User: The target is an RNA-binding protein from Actinomycetes, and the binder is a nanobody.

Target: MADPSAGPLDVPIRDTSIRLGQFLKLAGLIDSGADAKSVIADGLVTVNGEVEHRRGRQLHPADVVVLAGRAARVTLFGG

Starting nanobody: DVQLVESGGGLVQPGGSLRLSCAASGFTLSEYAMSWFRQAPGKEREFIGAIGGRRGTLYYAVSEKGRFTISRDNSKNTLYLQMNSLRPEDTAVYYCAAPGSTVSNNAFDYFRYWGQGTLVTVSS

Co-folded model of the target and the binder:
């Protein structure tokens, strides 16, 4: 379990951006073959404090994703 | 005006079952993602699972979905947690939570509304 009082988990990416659905898997917010489309479509996910309904939403460094109270931040690889 | 009230806690033997309720007032429960948490003595609050707003999409943080099931009854504006095959380590205060608006990096600040909690004790 992440410690929510310590801020979001920093999750580095290799490219300049990543799609929201891919990031949920990379960050470990979706543990296994869970349906990222369903959790996103049903309002369980926010990006930068706003509910995001599109699995293909592009994320960039510094974006913060929350799924059901678990937070992860996009960072650059090598940071 | 927003209020969440958990109920249904109590003493149960290992292997037993219990259904918790979270009655919501001041908002329509099915318009928001709702979550269950628990806090065992001496431990931090632990996420159990959530149900999405419109379609009721379920998300569980651990592989507890074989033992724990989240559901809701929109006509009663009430969220449920069905717990089966209970173990002593499930002893905790159980909370339901609803999101507010947030631009927060802190996951607990994302949940603005919390119930008072209901105690579940699993002991032989």
């Amino acid at each position: 379990m992440a410690d929510p009082s310590a801020g979001p988990l920093d999750v580095p990416i290799r490219d300049t951006s990543i799609r929201l659905g891919q990031f949920l898997k990379l960050a470990g917010l979706i543990d296994s073959g869970a349906d990222a489309k369903s959790v996103i479509a049903d309002g369980l996910v926010t990006v930068n404090g706003e509910v995001e309904h599109r699995r293909g939403r592009q994320l960039h460094p510094a974006d913060v994703v929350v799924l059901a109270g678990r937070a992860a931040r996009v960072t650059l690889f090598g940071g | 005006d927003v209020q969440l009230v958990e109920s249904g806690g109590g003493l149960v033997q290992p292997g037993g079952s219990l259904r918790l309720s979270c009655a919501a007032s001041g908002f329509t429960l099915s318009e928001y993602a709702m979550s269950w948490f628990r806090q065992a003595p001496g431990k931090e609050r632990e996420f159990i699972g959530a149900i999405g707003g419109r379609r009721g999409t379920l998300y569980y943080a651990v592989s507890e979905k074989g033992r724990f099931t989240i559901s809701r009854d929109n006509s009663k504006n009430t969220l449920y947690l069905q717990m089966n095959s209970l173990r002593p380590e499930d002893t905790a205060v159980y909370y339901c939570a609803a999101p507010g608006s947030t631009v927060s990096n802190n996951a607990f600040d994302y949940f603005r509304y919390w119930g008072q909690g209901t105690l579940v004790t699993v002991s032989s």

Where does the nanobody sit?

Model: It covers a helix and the neighbouring strands and loops. Its CDR2 loop hydrogen-bonds to target Asp42, its framework rests against target Ala68, and CDR3 reaches target Thr46, Val66 and Gly69. Numbering is sequential along each chain, with no antibody scheme. All structures and binding outcomes here are computed predictions, not measurements.

User: Would ordering Ser101Asn/Phe111Tyr give me a better binder than I have now?

Model: No, a binder predicted to be equivalent, so the starting design stays. Binder position 101 makes no stable contact either way. Tyr111 keeps the phenylalanine's contact with target Ala68 but loses Gly69, while binder Lys65 gains a salt bridge to target Asp31.

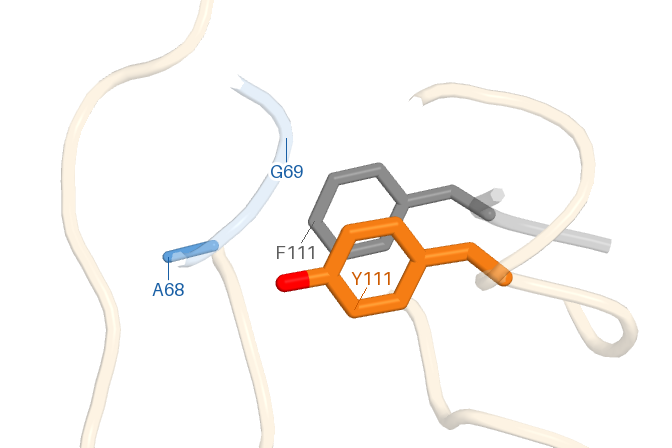
Phe111Tyr is shown with the old side chain in gray, the new one in orange, and target Ala68 and Gly69 in blue. Throughout, dashed lines are the polar contacts of just the one model drawn; only those that persist from model to model count as bonds in the text.

User: If Gly53Ala/Arg54Ile were made, would binding to the target suffer?

Model: No, it is expected to hold steady, and the starting design remains. Ala53 preserves the backbone hydrogen bond to target Asp42, which needs no particular side chain. Ile54 loses the arginine's backbone bond to that aspartate, and binder Arg55 stops resting on it, at no apparent cost.

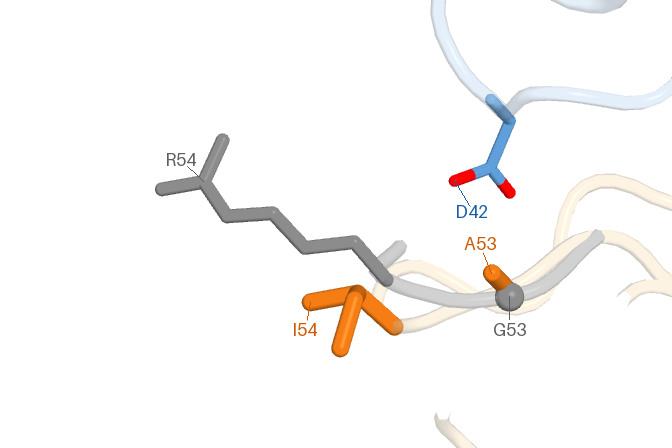
Gly53Ala/Arg54Ile is shown beside target Asp42.

User: Is the Ser35Leu/Thr102Leu mutant worse at binding than the best design so far?

Model: No, they're predicted to be comparable, so neither substitution is kept. Leu35, like the serine, only grazes target Ala68, and now Gly69, while binder position 102 stays unengaged. The nanobody shifts, with gains and losses that may cancel: its Phe37 meets target Gly69, for example, but its Tyr59 loses a hydrogen bond to target Arg70.

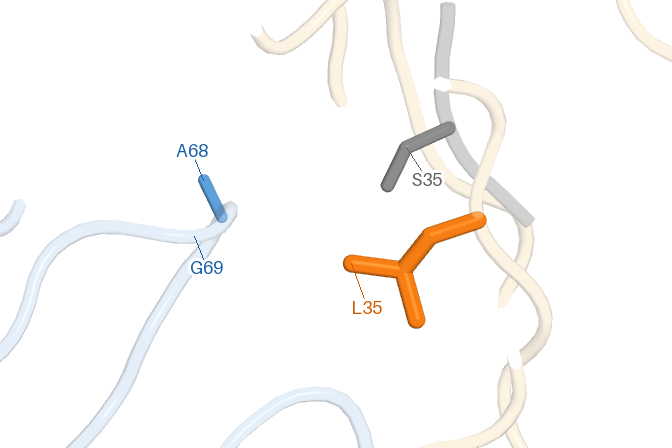
Ser35Leu is shown near target Ala68 and Gly69.

User: Would Gly52Ala/Asn106Ser give me a better binder?

Model: No, the prediction is a worse binder, and it is dropped. Binder Gly52 originally brushes target Asp42 and Leu44, and binder Asn106 brushes target Pro4 and Ser5. The mutant cannot be placed reliably, so there are no new contacts to explain the decline.

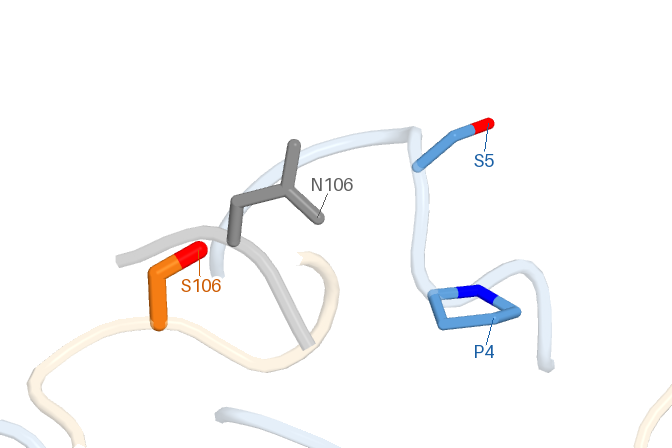
Asn106Ser is shown with target Pro4 and Ser5.

User: If Ser35Asn/Val103Leu were made, would binding suffer?

Model: No, predicted binding actually improves greatly, making this the best design so far. The old residues lightly touch target Ala68 and Gly49, respectively, and neither replacement holds a contact. Elsewhere, binder Phe37, Tyr59 and Ala107 gain contacts with target Gly69, Ile30 and Arg70, respectively, while some to target Leu44, Ala68 and Arg70 disappear. The effect may be indirect, through loop shape, and cannot be assigned to either substitution.

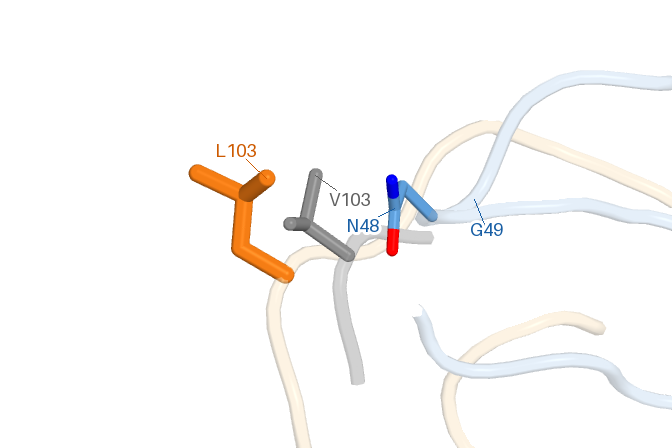
Val103Leu is shown near target Asn48 and Gly49.

User: Is Gly53Ala/Pro99Leu worse at binding than that design?

Model: No, it's predicted to be better and becomes the best design so far. Binder Pro99 has no lasting contact, whereas Leu99 lies against target Leu44, Val45 and Thr46. Ala53 retains the backbone bond to target Asp42, and binder Thr102 gains one to target Gly49, though binder Tyr59 loses its bond to target Leu29. Leucine plausibly buries nonpolar surface along the strand, but it is not tested alone.

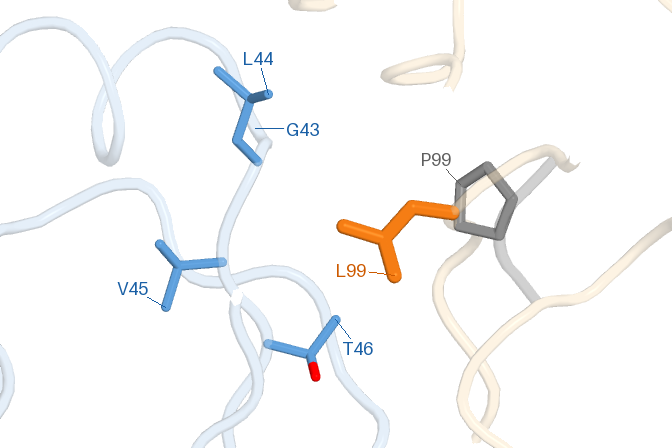
Pro99Leu is shown with target Gly43, Leu44, Val45 and Thr46.

User: Would ordering Gly52Ile/Ser101Phe improve on what I have now?

Model: No, it gives a far worse binder in the prediction and is discarded. Beforehand, binder Gly52 lies close to target Asp42 and Leu44, and binder Ser101 rests on target Glu50. No trustworthy arrangement emerges afterwards; either larger side chain might crowd the interface.

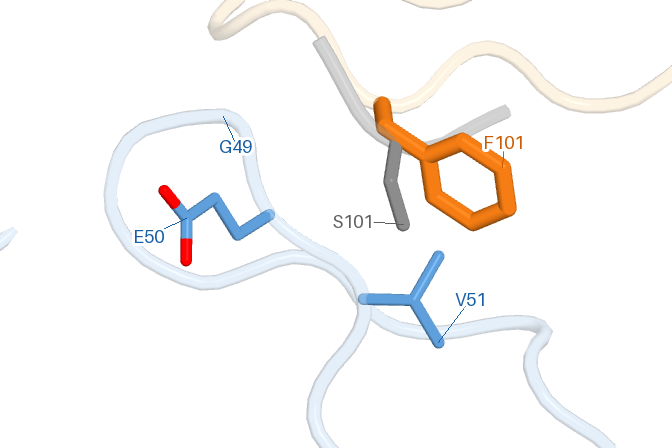
Ser101Phe is shown with target Gly49, Glu50 and Val51.

User: Would binding suffer with Ile51Val/Phe111Arg?

Model: Yes, modelled binding suffers badly, so the pair is rejected. Val51 adds only a faint touch on target Leu44, and Arg111 loses the ring's contact with target Gly69. The nanobody shifts, giving up hydrogen bonds to target Asp31 and Gly49. A flexible, charged side chain may be a poor replacement for a flat ring lying against glycine.

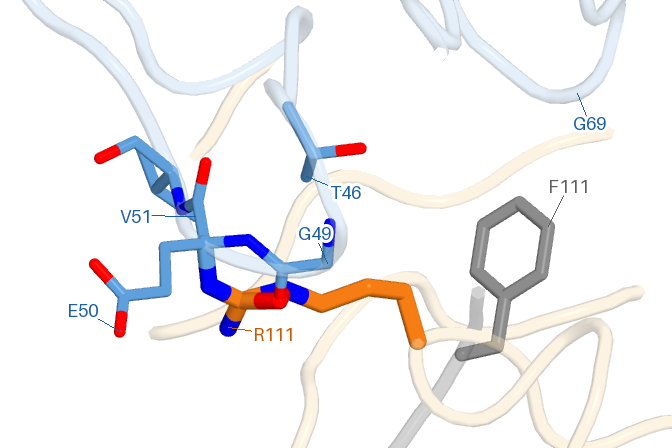
Phe111Arg is shown with target Thr46, Gly49, Glu50, Val51 and Gly69.

User: Is Asp109Glu/Phe111Pro worse than the best design so far?

Model: Yes, it is predicted to bind worse and is not kept. Binder position 109 goes from no stable contact to skimming target Met1. Pro111 does not hold target Gly69, a loss that binder Phe108's new contact with target Val64 apparently cannot offset.

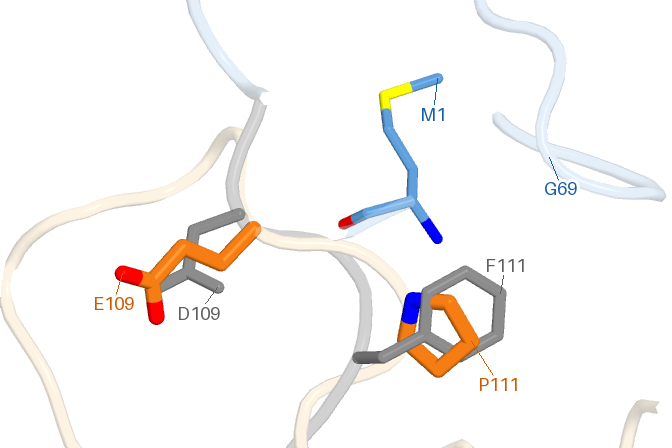
Asp109Glu/Phe111Pro is shown with target Met1 and Gly69.

User: Would ordering Ser101Asn/Thr102Val give me a better binder?

Model: No, an equivalent one by prediction, so nothing changes. Asn101 still rests on target Glu50 and adds a hydrogen bond to the target's Val51 backbone. Val102 keeps the backbone bond to target Gly49 and also nestles against it. Extra contacts need not bring a gain, perhaps because polar groups give up water to make them.

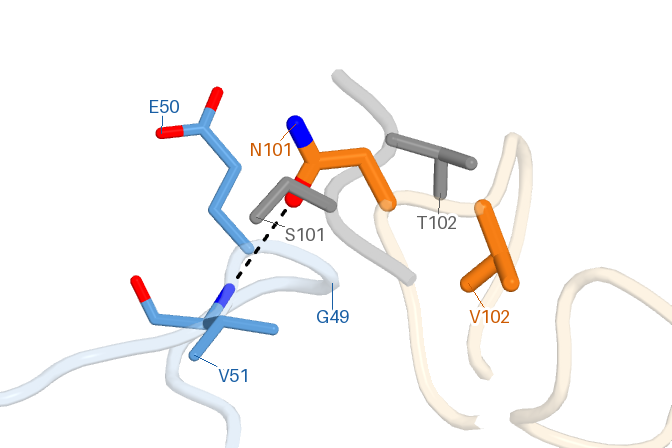
Ser101Asn/Thr102Val is shown beside target Gly49, Glu50 and Val51.

User: If Gly52Lys/Thr102Tyr were made, would binding suffer?

Model: Yes, it is expected to suffer severely, and the mutant is dropped. With no dependable placement, the fate of the backbone bond from binder position 102 to target Gly49 is unknown. Lysine might seem to suit nearby target Asp42, but there may be no room for it where the glycine sits.

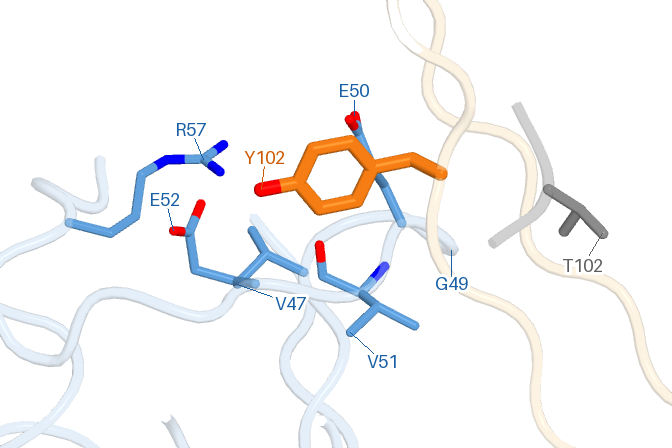
Thr102Tyr, laid onto the earlier design's pose, is shown with target residues including Gly49, Glu50 and Val51.

User: Is the Leu99Lys/Phe108Val mutant worse at binding than the best design so far?

Model: Yes, far worse in the prediction, so it is set aside. Lys99 still meets target Leu44 and Thr46 and bonds to the target's Ala68 backbone, but loses Val45. Binder position 108 is unengaged before and after, while binder Tyr59 lets go of target Ile30 and Asp31. Placing a charge on a largely nonpolar patch could be costly, though the pair leaves that unproven.

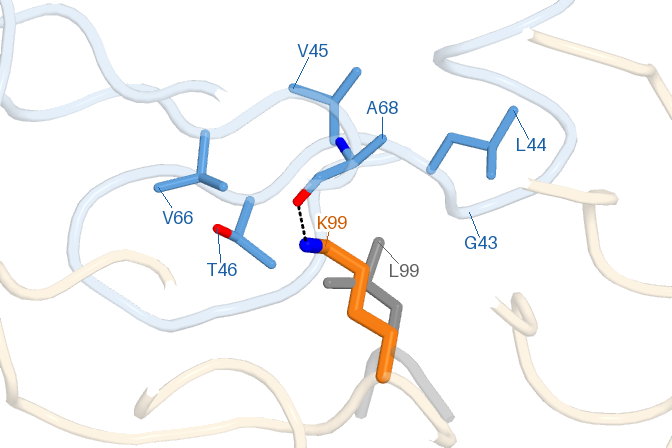
Leu99Lys is shown with target residues including Leu44, Val45, Thr46 and Ala68.

User: Would Ala107Leu/Phe111Leu give me a better binder?

Model: No, a much worse one is predicted, and neither substitution stays. Leu107 reaches target Pro4 and Gly69, where the alanine has no stable contact, but Leu111 loses the ring's hold on that glycine. Touching it from another position seemingly does not compensate.

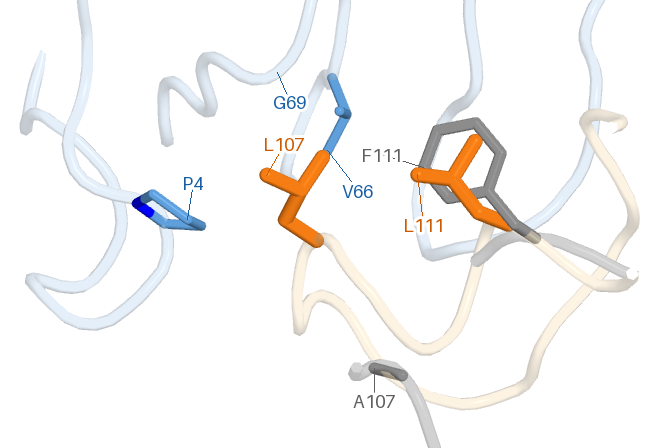
Ala107Leu/Phe111Leu is shown with target Pro4, Val66 and Gly69, with the old binder laid onto the new pose.

User: If Arg55Asn/Tyr59Leu were made, would binding suffer?

Model: Yes, computed binding suffers, so the pair is left out. Asn55 keeps the backbone bond to target Asp42 but no longer leans on it. Binder Tyr59 contacts target Ile30, Ala34 and Leu67 and bonds to the target's Asp31 backbone; leucine, shorter and without a hydroxyl, retains only Leu67. Binder Thr102 also loses its bond to target Gly49. Any of these losses could contribute.

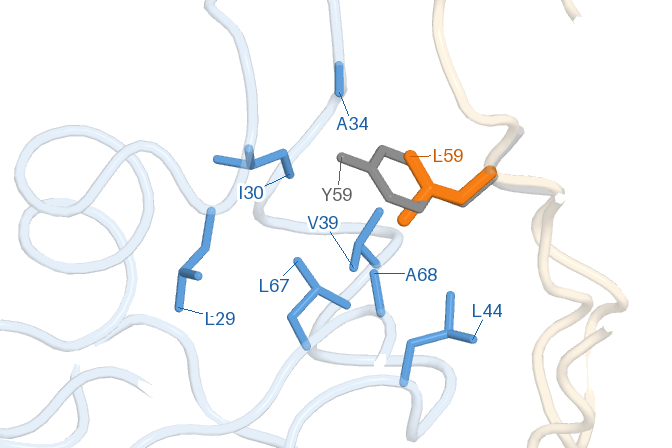
Tyr59Leu is shown with target residues including Ile30, Ala34 and Leu67.

User: Is Gly52Phe/Tyr110Met worse than the best design so far?

Model: Yes, it is predicted to bind far worse and is discarded. Binder Tyr110 covers target Val66 and Ala71 beforehand, but the mutant's position is too uncertain to describe. Losing that ring may matter, as may adding bulk beside target Asp42 and Leu44.

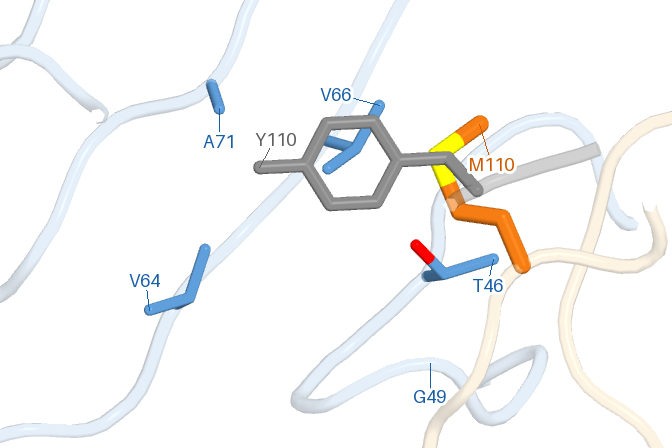
Tyr110Met, laid onto the earlier design's pose, is shown with target residues including Thr46, Val66 and Ala71.

User: Would ordering Arg54Ser/Phe108Asp get me a better binder?

Model: No, the expected binding is equivalent, so the design is unchanged. Ser54 makes a backbone bond to target Asp42, which the arginine only grazes here, and binder position 108 remains free. A hydrogen bond to target Gly49 passes from binder Thr102 to Ser101, possibly an even trade.

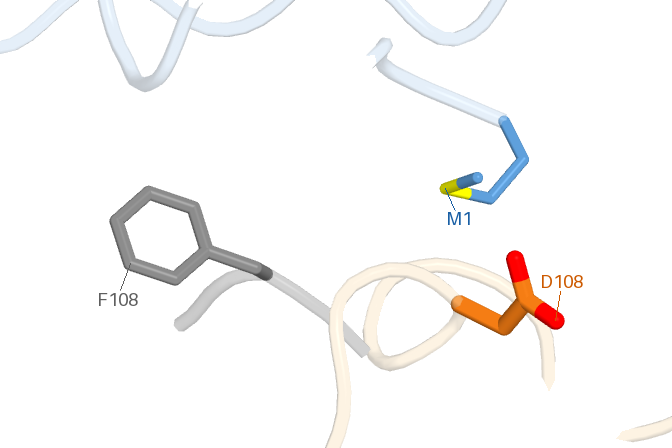
Phe108Asp is shown with target Met1, with the old binder laid onto the new pose.

User: Would binding suffer with Leu103Met/Phe108Arg?

Model: No, it is predicted to hold steady, and the pair is not adopted. Neither old residue has a lasting contact, nor does Met103, and Arg108 merely skims target Ser5. Both positions seem peripheral in this design.

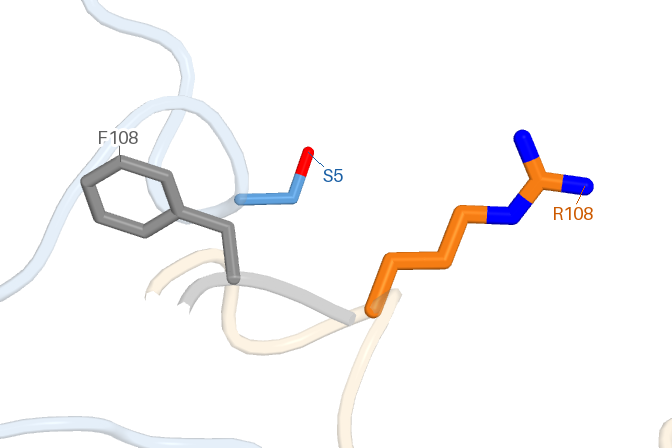
Phe108Arg is shown with target Ser5, with the old binder laid onto the new pose.

User: Which design is best overall?

Model: The one carrying Ser35Asn/Gly53Ala/Pro99Leu/Val103Leu. It is predicted to bind far better than the start, with moderate confidence in its modelled interface.

Final nanobody: DVQLVESGGGLVQPGGSLRLSCAASGFTLSEYAMNWFRQAPGKEREFIGAIGARRGTLYYAVSEKGRFTISRDNSKNTLYLQMNSLRPEDTAVYYCAALGSTLSNNAFDYFRYWGQGTLVTVSS

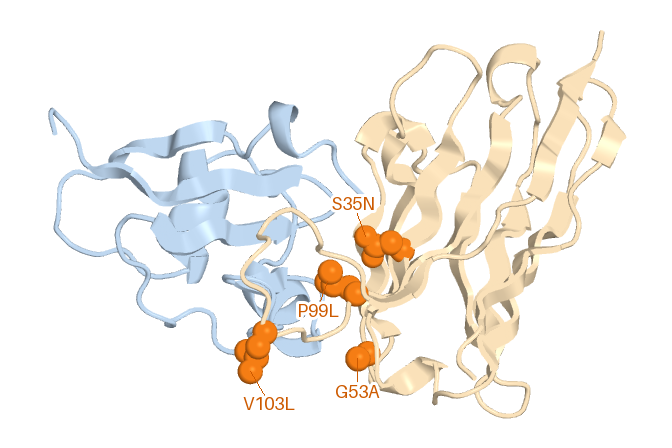
The final complex is shown with the target in pale blue, the binder in pale orange, and side chains that differ from the start as orange spheres.

User: What does this target want from a binder?

Model: The predictions favor a CDR2 that holds target Asp42 through backbone hydrogen bonds from binder positions 53 and 55 to 57, helped by the Thr57 hydroxyl. They favor nonpolar leucine at binder position 99, against target Leu44 to Thr46, and a CDR3 backbone running alongside target Gly49. Aromatic binder residues cover much of the rest: Tyr59 on target Ile30, Ala34 and Leu67, Tyr110 on target Val66 and Ala71, and Phe37, Phe47 and Phe111 around target Ala68 and Gly69. Binder Asn35 and Leu103 are favored as a pair, despite lacking direct contacts.

They disfavor replacing binder Gly52, putting lysine at 99, or removing the ring at 59 or 111, although tyrosine is tolerated at 111. Binder positions 54 and 108 appear more permissive. Because every substitution comes with a partner, each of these single-position preferences is an inference.